The target is an ACT domain-containing protein from Gudongella: MTKTLHAMVKNGPESLMRITGLMKRRGCEVKSLRLELDEDSSMSTLVITLGANDDEMDNIIMQMRRFQDVFQLIEKYN

The starting binder is a nanobody: EVQLVESGGGLVQPGGSLRLSCAASGRTFSILAMGWFRQAPGKGRELVASIYSEGGRTYYPDSVEGRFTISRDNAKRMVYLQMNSLRAEDTAVYYCAAAVLTESGPRWSYWGQGTQVTVSS

Predicted structure:
Amino acid sequence: MTKTLHAMVKNGPESLMRITGLMKRRGCEVKSLRLELDEDSSMSTLVITLGANDDEMDNIIMQMRRFQDVFQLIEKYN
Amino acid sequence: EVQLVESGGGLVQPGGSLRLSCAASGRTFSILAMGWFRQAPGKGRELVASIYSEGGRTYYPDSVEGRFTISRDNAKRMVYLQMNSLRAEDTAVYYCAAAVLTESGPRWSYWGQGTQVTVSS
């Protein structure tokens, strides 16, 4: 299945490194990724579109929610 | 379609405390996060506290960490900022803001009118 995830993450490269590291470890298909920083809010907007089977998608989402740099994660279907 | 109204600003001595309140109305179910921003004269706006709908996590920049506390009362649709150990550099207009999901991702789309906080001896 394909899902688009929208996240609010702390500014800086650490959050992106953790998220892309997870994608690599799980071998999921990353179809697109956009990160926009906002210095005023100290948070970045991350929009990522993934391909994975249903169970693997749920595991990926669960793990992303546990990252200390990920403050909000919203699932959206494409 | 979200309205935010701040209150609680005022004049306070250095080292003092102040509690700001933000009342939210309208389609509040769509709110992903609530935050307090401040803007001093001639300076850019900066976030000083935020609270997120998932897990109730909070964030504070180093400049206020340990002095400011954000909290919410979902039943009353209220968000608060407790400011302790206030300093002259905390003088600013404080704004309540709400983030919602837009087509381009989460954005701070709704803002209150602001409330003045002045820290002066």

The site centres on the target's strands, where Met8 and Phe71 offer nonpolar surface alongside His6, Arg34, Glu36, Thr45 and Gln72. It extends to helical Asp40, Ser41 and Arg65, and to a loop carrying Phe67, Gln68 and Val70. All three nanobody CDR loops and part of its framework make contact. Numbering is sequential along each chain, with no antibody scheme.

Every structure and outcome here is a computational prediction, not a lab measurement.

## Variant 1: Leu32 and Arg57

Q: Binder Leu32 rests against target Gln72 and Ile74, while binder Arg57 hydrogen-bonds to the target loop's backbone. What does L32Y/R57K do to complex formation?

A: It is predicted to be disfavoured. Tyr32 keeps the same partners, but Lys57 loses target Gln68 and bonds to the backbone of Arg65 instead. Lysine may be a poor substitute for arginine's broad array of donors, though either mutation could be responsible.

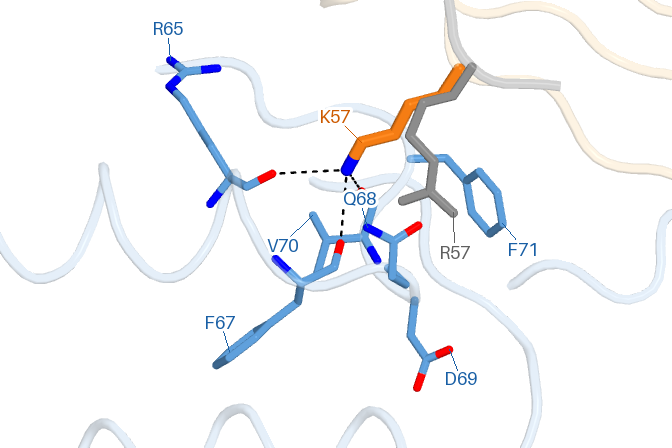
R57K beside target Arg65, Phe67, Gln68 and Val70, with the old side chain gray, the new one orange and target residues blue. Throughout, dashed lines are the polar contacts of just the one model drawn; a bond that most other predictions lack is treated as absent in the text.

## Variant 2: Two methionines

Q: Binder Tyr52 lies against target Met8 and Phe71, and binder Leu32 against target Ile74. How would L32M/Y52M fare?

A: Likely far worse than the start, with no reliable placement on the target. Flexible methionines may fit less snugly than a ring and a branched chain.

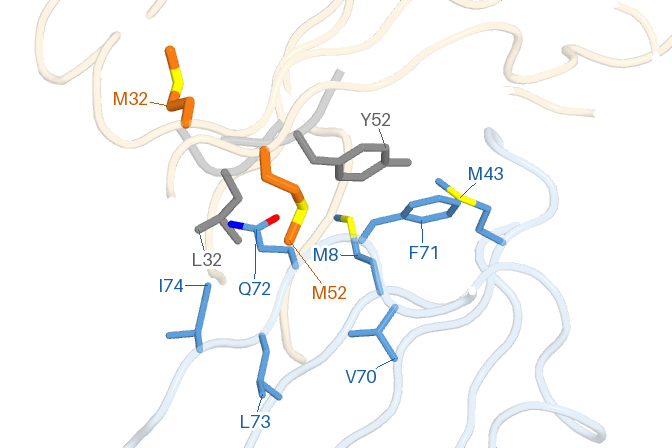
L32M/Y52M near target Met8, Phe71, Gln72 and Ile74.

## Variant 3: Ser104 and Arg107

Q: Binder Ser104 bonds through its backbone to target Arg34, and binder Arg107 only grazes target Glu36. Will S104T/R107Y loosen binding?

A: No, tighter binding is predicted, and both mutations carry forward. Thr104 keeps the backbone bond, while Tyr107 hydrogen-bonds to target Arg34 and Glu36 and lies against Glu36 and Thr45. The new contacts suggest tyrosine drives the gain, although it is not tested alone.

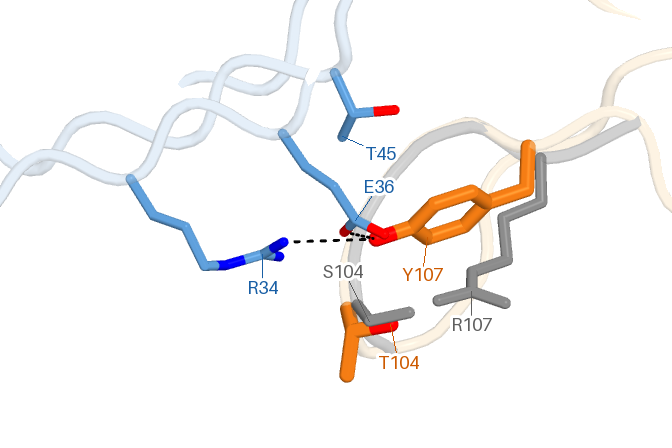
S104T/R107Y with target Arg34, Glu36 and Thr45.

## Variant 4: Histidine and leucine

Q: Binder Leu32 touches target Ile74, and binder Arg57 bonds to the backbone of target Gln68 and Val70. Would L32H/R57L be preferred over the best design so far?

A: No, predicted binding is far weaker, and no clear complex emerges. Leucine's side chain cannot donate hydrogen bonds, a plausible part of the cost.

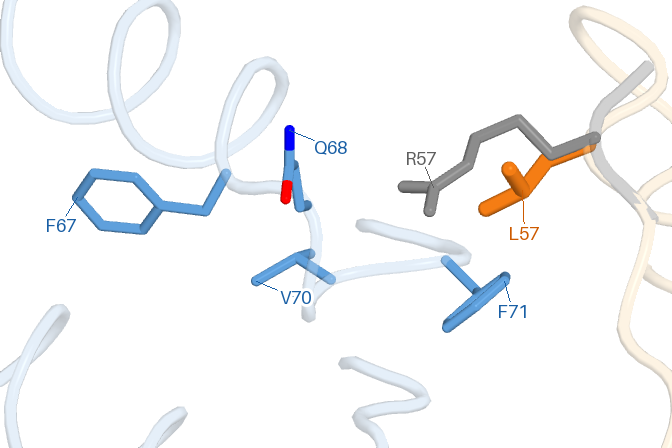
R57L, overlaid on the earlier pose, by target Gln68, Val70 and Phe71.

## Variant 5: Across CDR2 and CDR3

Q: Binder Tyr59 covers target Ser42, Met43 and Phe71, binder Tyr107 bonds to target Arg34 and Glu36, and binder Thr58 and Gly105 make glancing contacts. Would dropping T58N/Y59L/G105Y/Y107L mean missing a better binder?

A: No, predicted binding falls sharply, leaving the pose uncertain. Removing two contacting rings probably hurts.

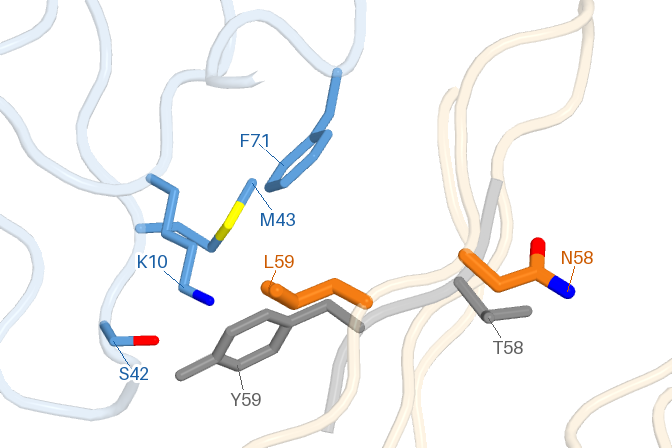
T58N/Y59L near target Ser42, Met43 and Phe71.

## Variant 6: Two hydroxyls

Q: Binder Thr58 brushes target Phe71, while binder Tyr107 bonds to target Arg34 and Glu36. Is T58V/Y107F a stronger binder or a weaker one?

A: A much weaker one, as modelled. Phe107 touches target Met8 instead of its former partners, and binder Leu32 and Glu54 lose contacts with target Gln72. The tyrosine hydroxyl likely holds the ring in place, though T58V may contribute.

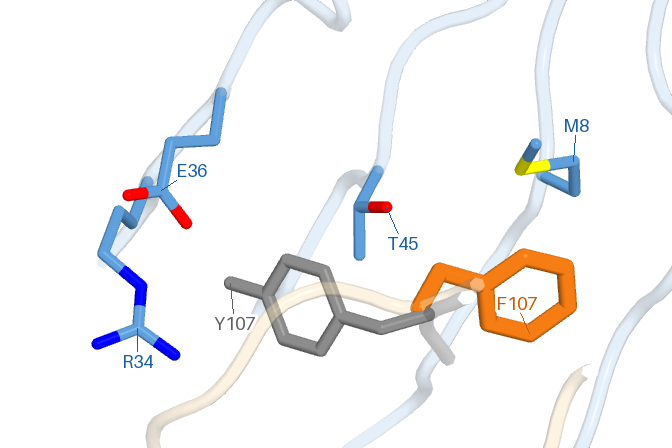
Y107F with target Met8, Arg34, Glu36 and Thr45.

## Variant 7: Tyrosines and threonines

Q: Binder Tyr52 contacts target Met8 and Phe71, binder Thr102 skims target Lys76, and binder Thr104 and Tyr107 bond to target Arg34. How does Y52F/T102L/T104G/Y107F affect complex formation?

A: It is predicted to be strongly disfavoured, with no dependable pose. Position 107 again lacks its hydroxyl, and glycine may loosen CDR3.

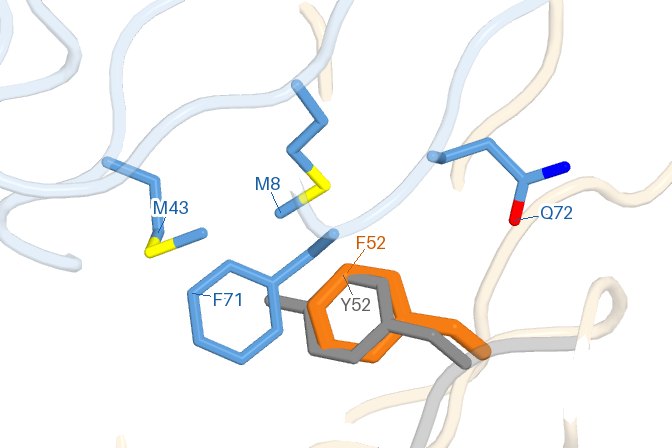
Y52F beside target Met8, Met43 and Phe71.

## Variant 8: Around target Met8

Q: Binder Tyr52, Ala99 and, faintly, Ala33 touch target Met8, while binder Tyr59 meets target Phe71. How would A33G/Y52I/Y59F/A99P fare?

A: Likely far worse than the best design so far. There is no trustworthy structure to inspect, but glycine and proline could reshape the bases of the loops.

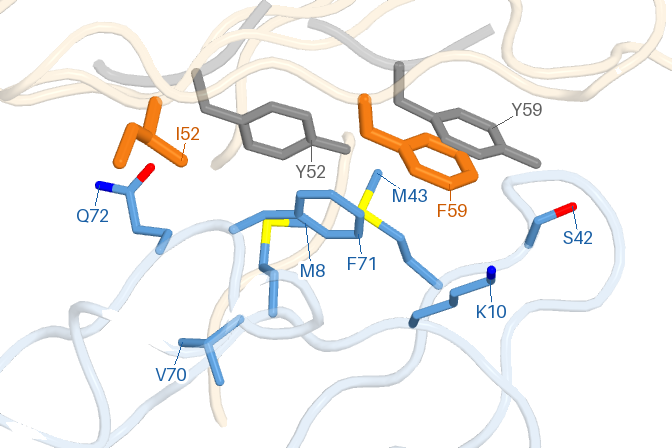
Y52I/Y59F near target Met8, Ser42, Met43 and Phe71.

## Variant 9: Leu32 and Tyr52

Q: Binder Leu32 and Tyr52 together cover target Gln72, Ile74, Met8 and Phe71. Will the target be held less tightly after L32H/Y52L?

A: Yes, much less tightly in the prediction, and the placement is unresolved. As with methionine and isoleucine, leucine at 52 may lack the flat face this patch suits.

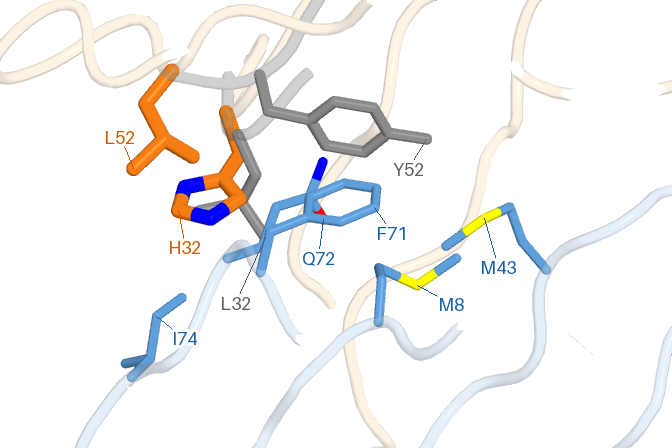
L32H/Y52L with target Met8, Phe71, Gln72 and Ile74.

## Variant 10: All three loops

Q: Binder Leu32, Tyr52, Arg57 and Tyr107 contact target Ile74, Met8, Gln68 and Glu36 respectively. Would L32T/Y52N/R57Y/Y107F be preferred?

A: No, the best design so far is expected to bind far better. The variant finds no convincing pose, probably because it sheds nonpolar surface and hydrogen-bond donors together.

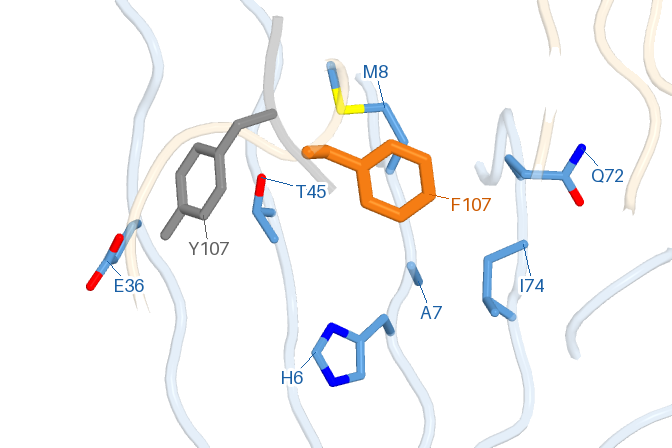
Y107F with target Met8, Glu36 and Thr45.

## Variant 11: Neighbours in CDR2

Q: Binder Arg57 bonds to the target loop, and binder Thr58 lightly touches target Phe71. If I skip R57V/T58F, do I miss a better binder?

A: No, predicted binding drops steeply, with no settled arrangement. Valine's short, nonpolar side chain presumably leaves the loop's carbonyls without a partner.

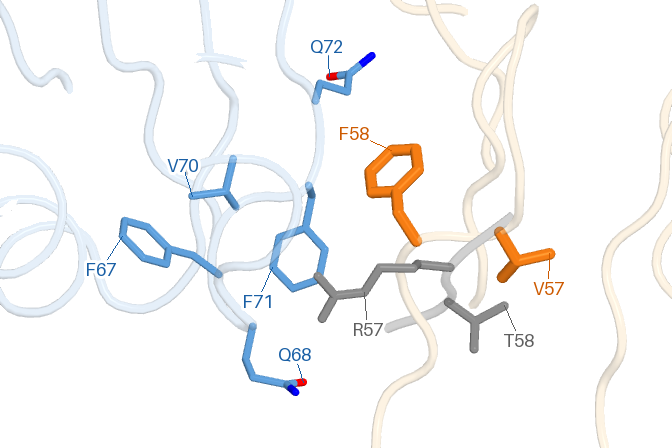
R57V/T58F beside target Gln68, Val70 and Phe71.

## Variant 12: Larger side chains

Q: Binder Tyr59 sits against target Ser42, Met43 and Phe71, and binder Gly105 skims target His6, Arg34, Thr45 and Val47. Is Y59W/G105L stronger or weaker?

A: Far weaker, by prediction, and it cannot be placed reliably. Either larger side chain could crowd the interface.

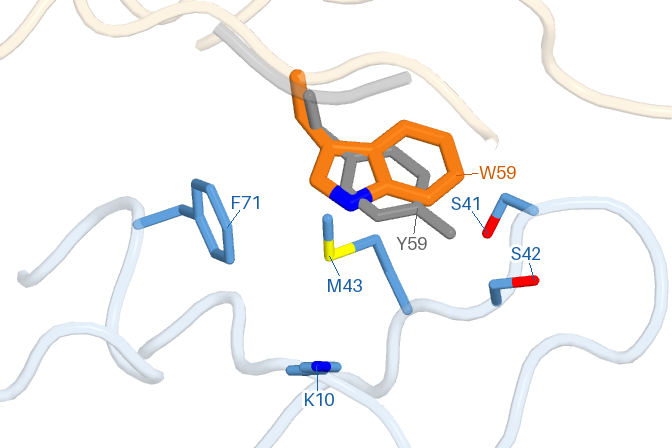
Y59W near target Ser42, Met43 and Phe71.

## Variant 13: Two leucines

Q: Binder Ala33 grazes target Met8, while binder Pro106 contacts target Met8 and Thr45. What does A33L/P106L do to complex formation?

A: It is predicted to be heavily disfavoured, with no well-defined complex. Leucine may be too large at 33 or poorly shaped for 106.

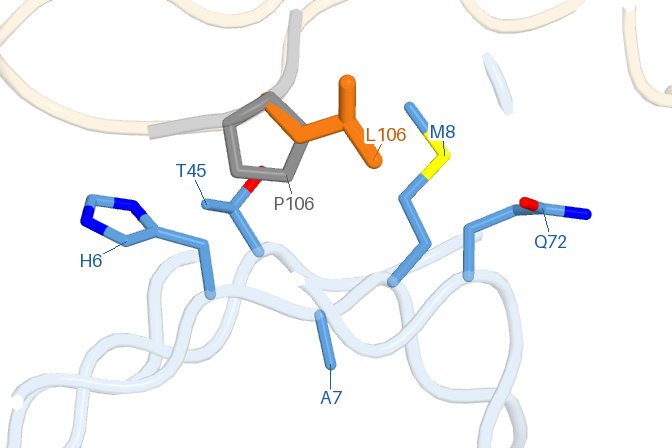
P106L with target His6, Met8 and Thr45.

## Variant 14: Two mutations each in CDR2 and CDR3

Q: Binder Tyr52 and Pro106 touch target Met8, binder Glu54 forms a salt bridge with target Arg65, and binder Thr104 bonds to target Arg34. How would Y52F/E54D/T104S/P106I fare?

A: Likely better, and it becomes the best design so far. Ile106 keeps the backbone bond to target Thr45 and spreads across His6, Ala7, Met8 and Gln72. Binder Phe52 adds target Met43, and the restored Ser104 retains its backbone bond. The shorter Asp54 loses the salt bridge and its hydrogen bonds, so improved packing plausibly outweighs those losses. No single mutation can claim the credit.

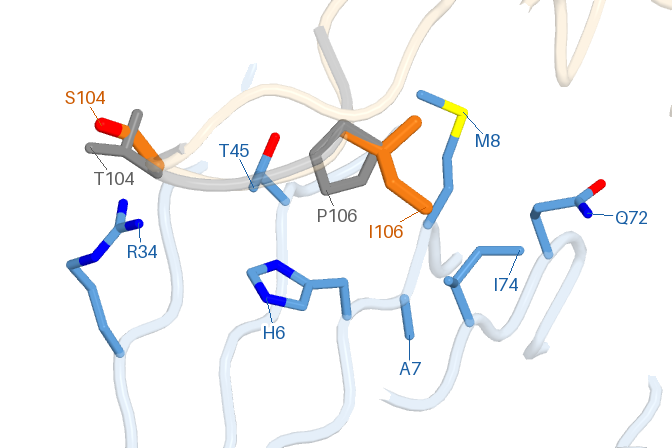
T104S/P106I with target His6, Ala7, Met8, Arg34 and Gln72.

## Variant 15: Two tyrosines

Q: Binder Arg57 now bonds to the backbone of target Phe67 and Val70, and binder Ile106 lies along target His6 to Met8. Will R57Y/I106Y weaken binding?

A: Yes, a large loss is predicted, with no credible pose. Tyrosine may be too bulky at 106 and unable to reproduce arginine's bonds at 57.

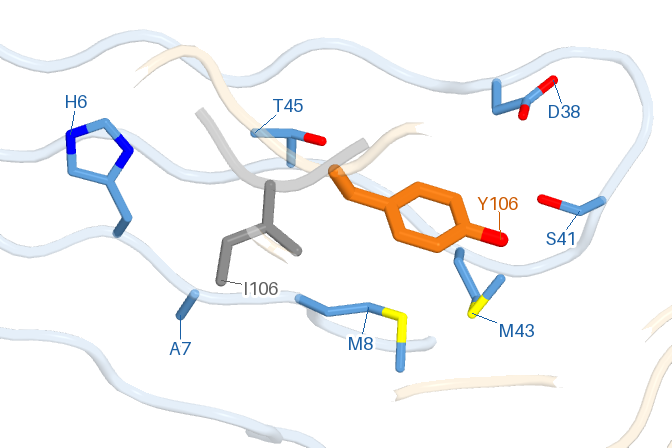
I106Y with target His6, Met8, Met43 and Thr45.

## Variant 16: Ala33 and Phe52

Q: Binder Ala33 has no consistent contact, while binder Phe52 nestles among target Met8, Met43 and Phe71. Would A33G/F52Y be preferred?

A: No, it is expected to bind far worse. The pose shifts: Tyr52 meets target Arg65, Phe71 and Gln72, and binder Arg45 and Leu47 lose their bonds to target Asp40. Earlier designs accommodate Tyr52, so the cause may be Gly33 or tyrosine's changed surroundings.

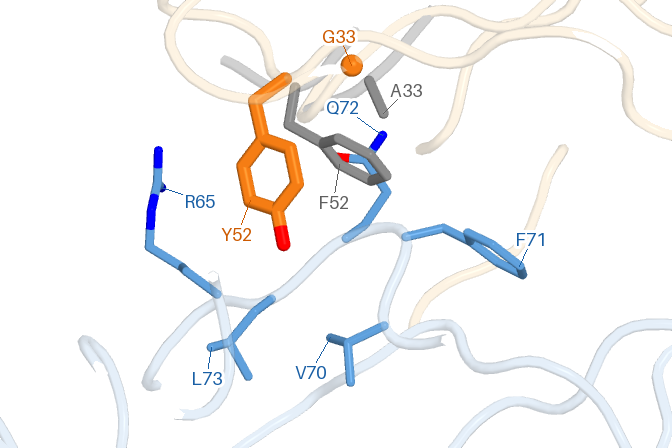
A33G/F52Y by target Arg65, Phe71 and Gln72, with the old binder overlaid on the new pose.

## Variant 17: Around target Phe71 and Met8

Q: Binder Arg57 and Tyr59 touch target Phe71, and binder Ile106 and Trp108 touch target Met8. Would leaving out R57Y/Y59M/I106F/W108S cost me a better binder?

A: No, predicted binding declines greatly and the placement is unclear. Disturbing both nonpolar patches at once is a likely reason.

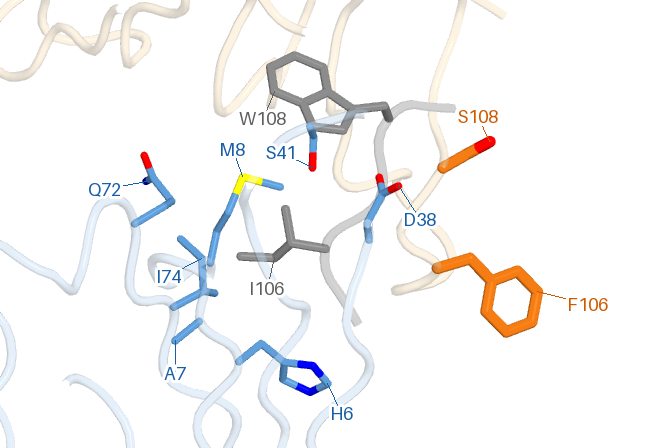
I106F/W108S, overlaid on the earlier pose, near target His6, Met8 and Ser41.

## Variant 18: Two acids, proline and methionine

Q: Binder Ser50 and Thr102 brush target Met43 and His6 respectively, while binder Arg57 and Ser104 bond to the target's loop and Arg34. Is S50P/R57E/T102M/S104D stronger or weaker?

A: Weaker, as modelled. Asp104 keeps its backbone bond, but Pro50 and Met102 make no lasting contact, and Glu57 merely grazes target Phe71. Glutamate cannot donate to backbone carbonyls, which probably explains part of the decline.

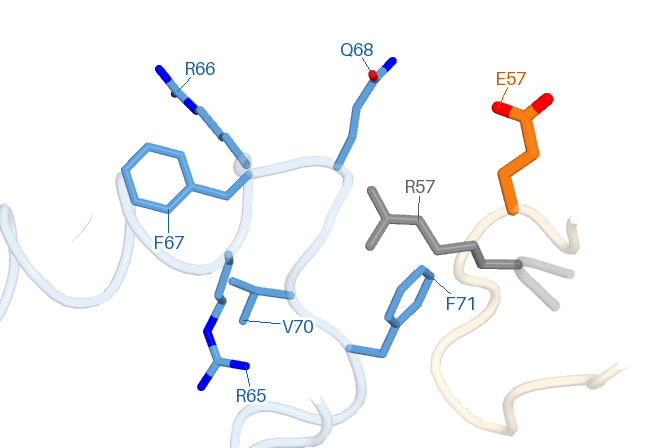
R57E beside target Phe67, Gln68, Val70 and Phe71.

## Variant 19: Around target Gln72 and His6

Q: Binder Leu32 and Ser53 engage target Gln72, while binder Leu101 and, marginally, Gly105 touch target His6. How does L32F/S53G/L101T/G105V affect complex formation?

A: It is predicted to be strongly disfavoured, without a reliable pose. Losing the serine hydroxyl or crowding position 105 could contribute, but no contacts are available to tell.

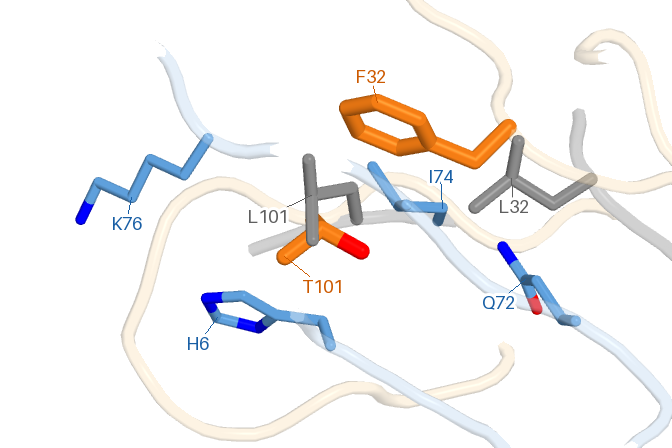
L32F/L101T near target His6, Gln72 and Ile74.

## What this target wants

The overall best is variant 14, which carries Y52F/E54D/P106I/R107Y and is predicted to bind far better than the start: EVQLVESGGGLVQPGGSLRLSCAASGRTFSILAMGWFRQAPGKGRELVASIFSDGGRTYYPDSVEGRFTISRDNAKRMVYLQMNSLRAEDTAVYYCAAAVLTESGIYWSYWGQGTQVTVSS

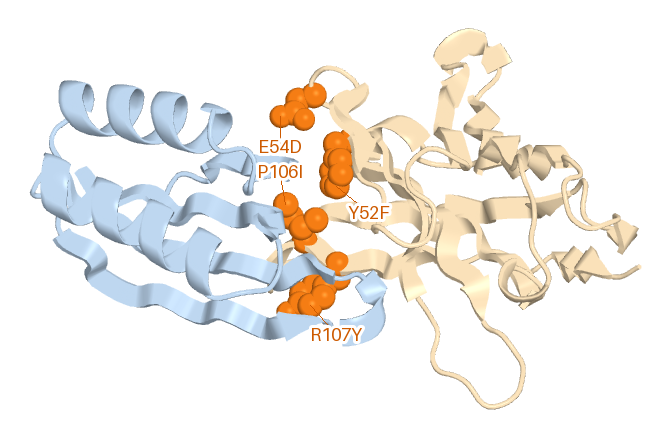
The final complex, with the target pale blue, the binder pale orange and side chains that differ from the start as orange spheres.

The predictions favour a nonpolar centre over target Met8, Met43 and Phe71. In the binder, that means an aromatic ring at 52 (phenylalanine in the best design), tyrosine at 59, isoleucine at 106 and tryptophan at 108. Binder Leu32 and Leu101 extend the cover to target Ile74 and His6.

Around that centre, they favour well-placed polar groups: arginine at 57 for the target loop's backbone, and tyrosine at 107 for target Arg34 and Glu36. The best design also links binder Ser53 to target Gln72, and framework Arg45 and Leu47 to target Asp40. Position 104 bonds through its backbone and accepts serine or threonine, and the salt bridge from 54 appears dispensable.

Because mutations always come in groups here, the warnings are inferences. The predictions argue against replacing binder Arg57, Leu32 or Tyr59, removing the ring at 52 or the hydroxyl at 107, placing an aromatic at 106, and altering the small Ala33 and Gly105.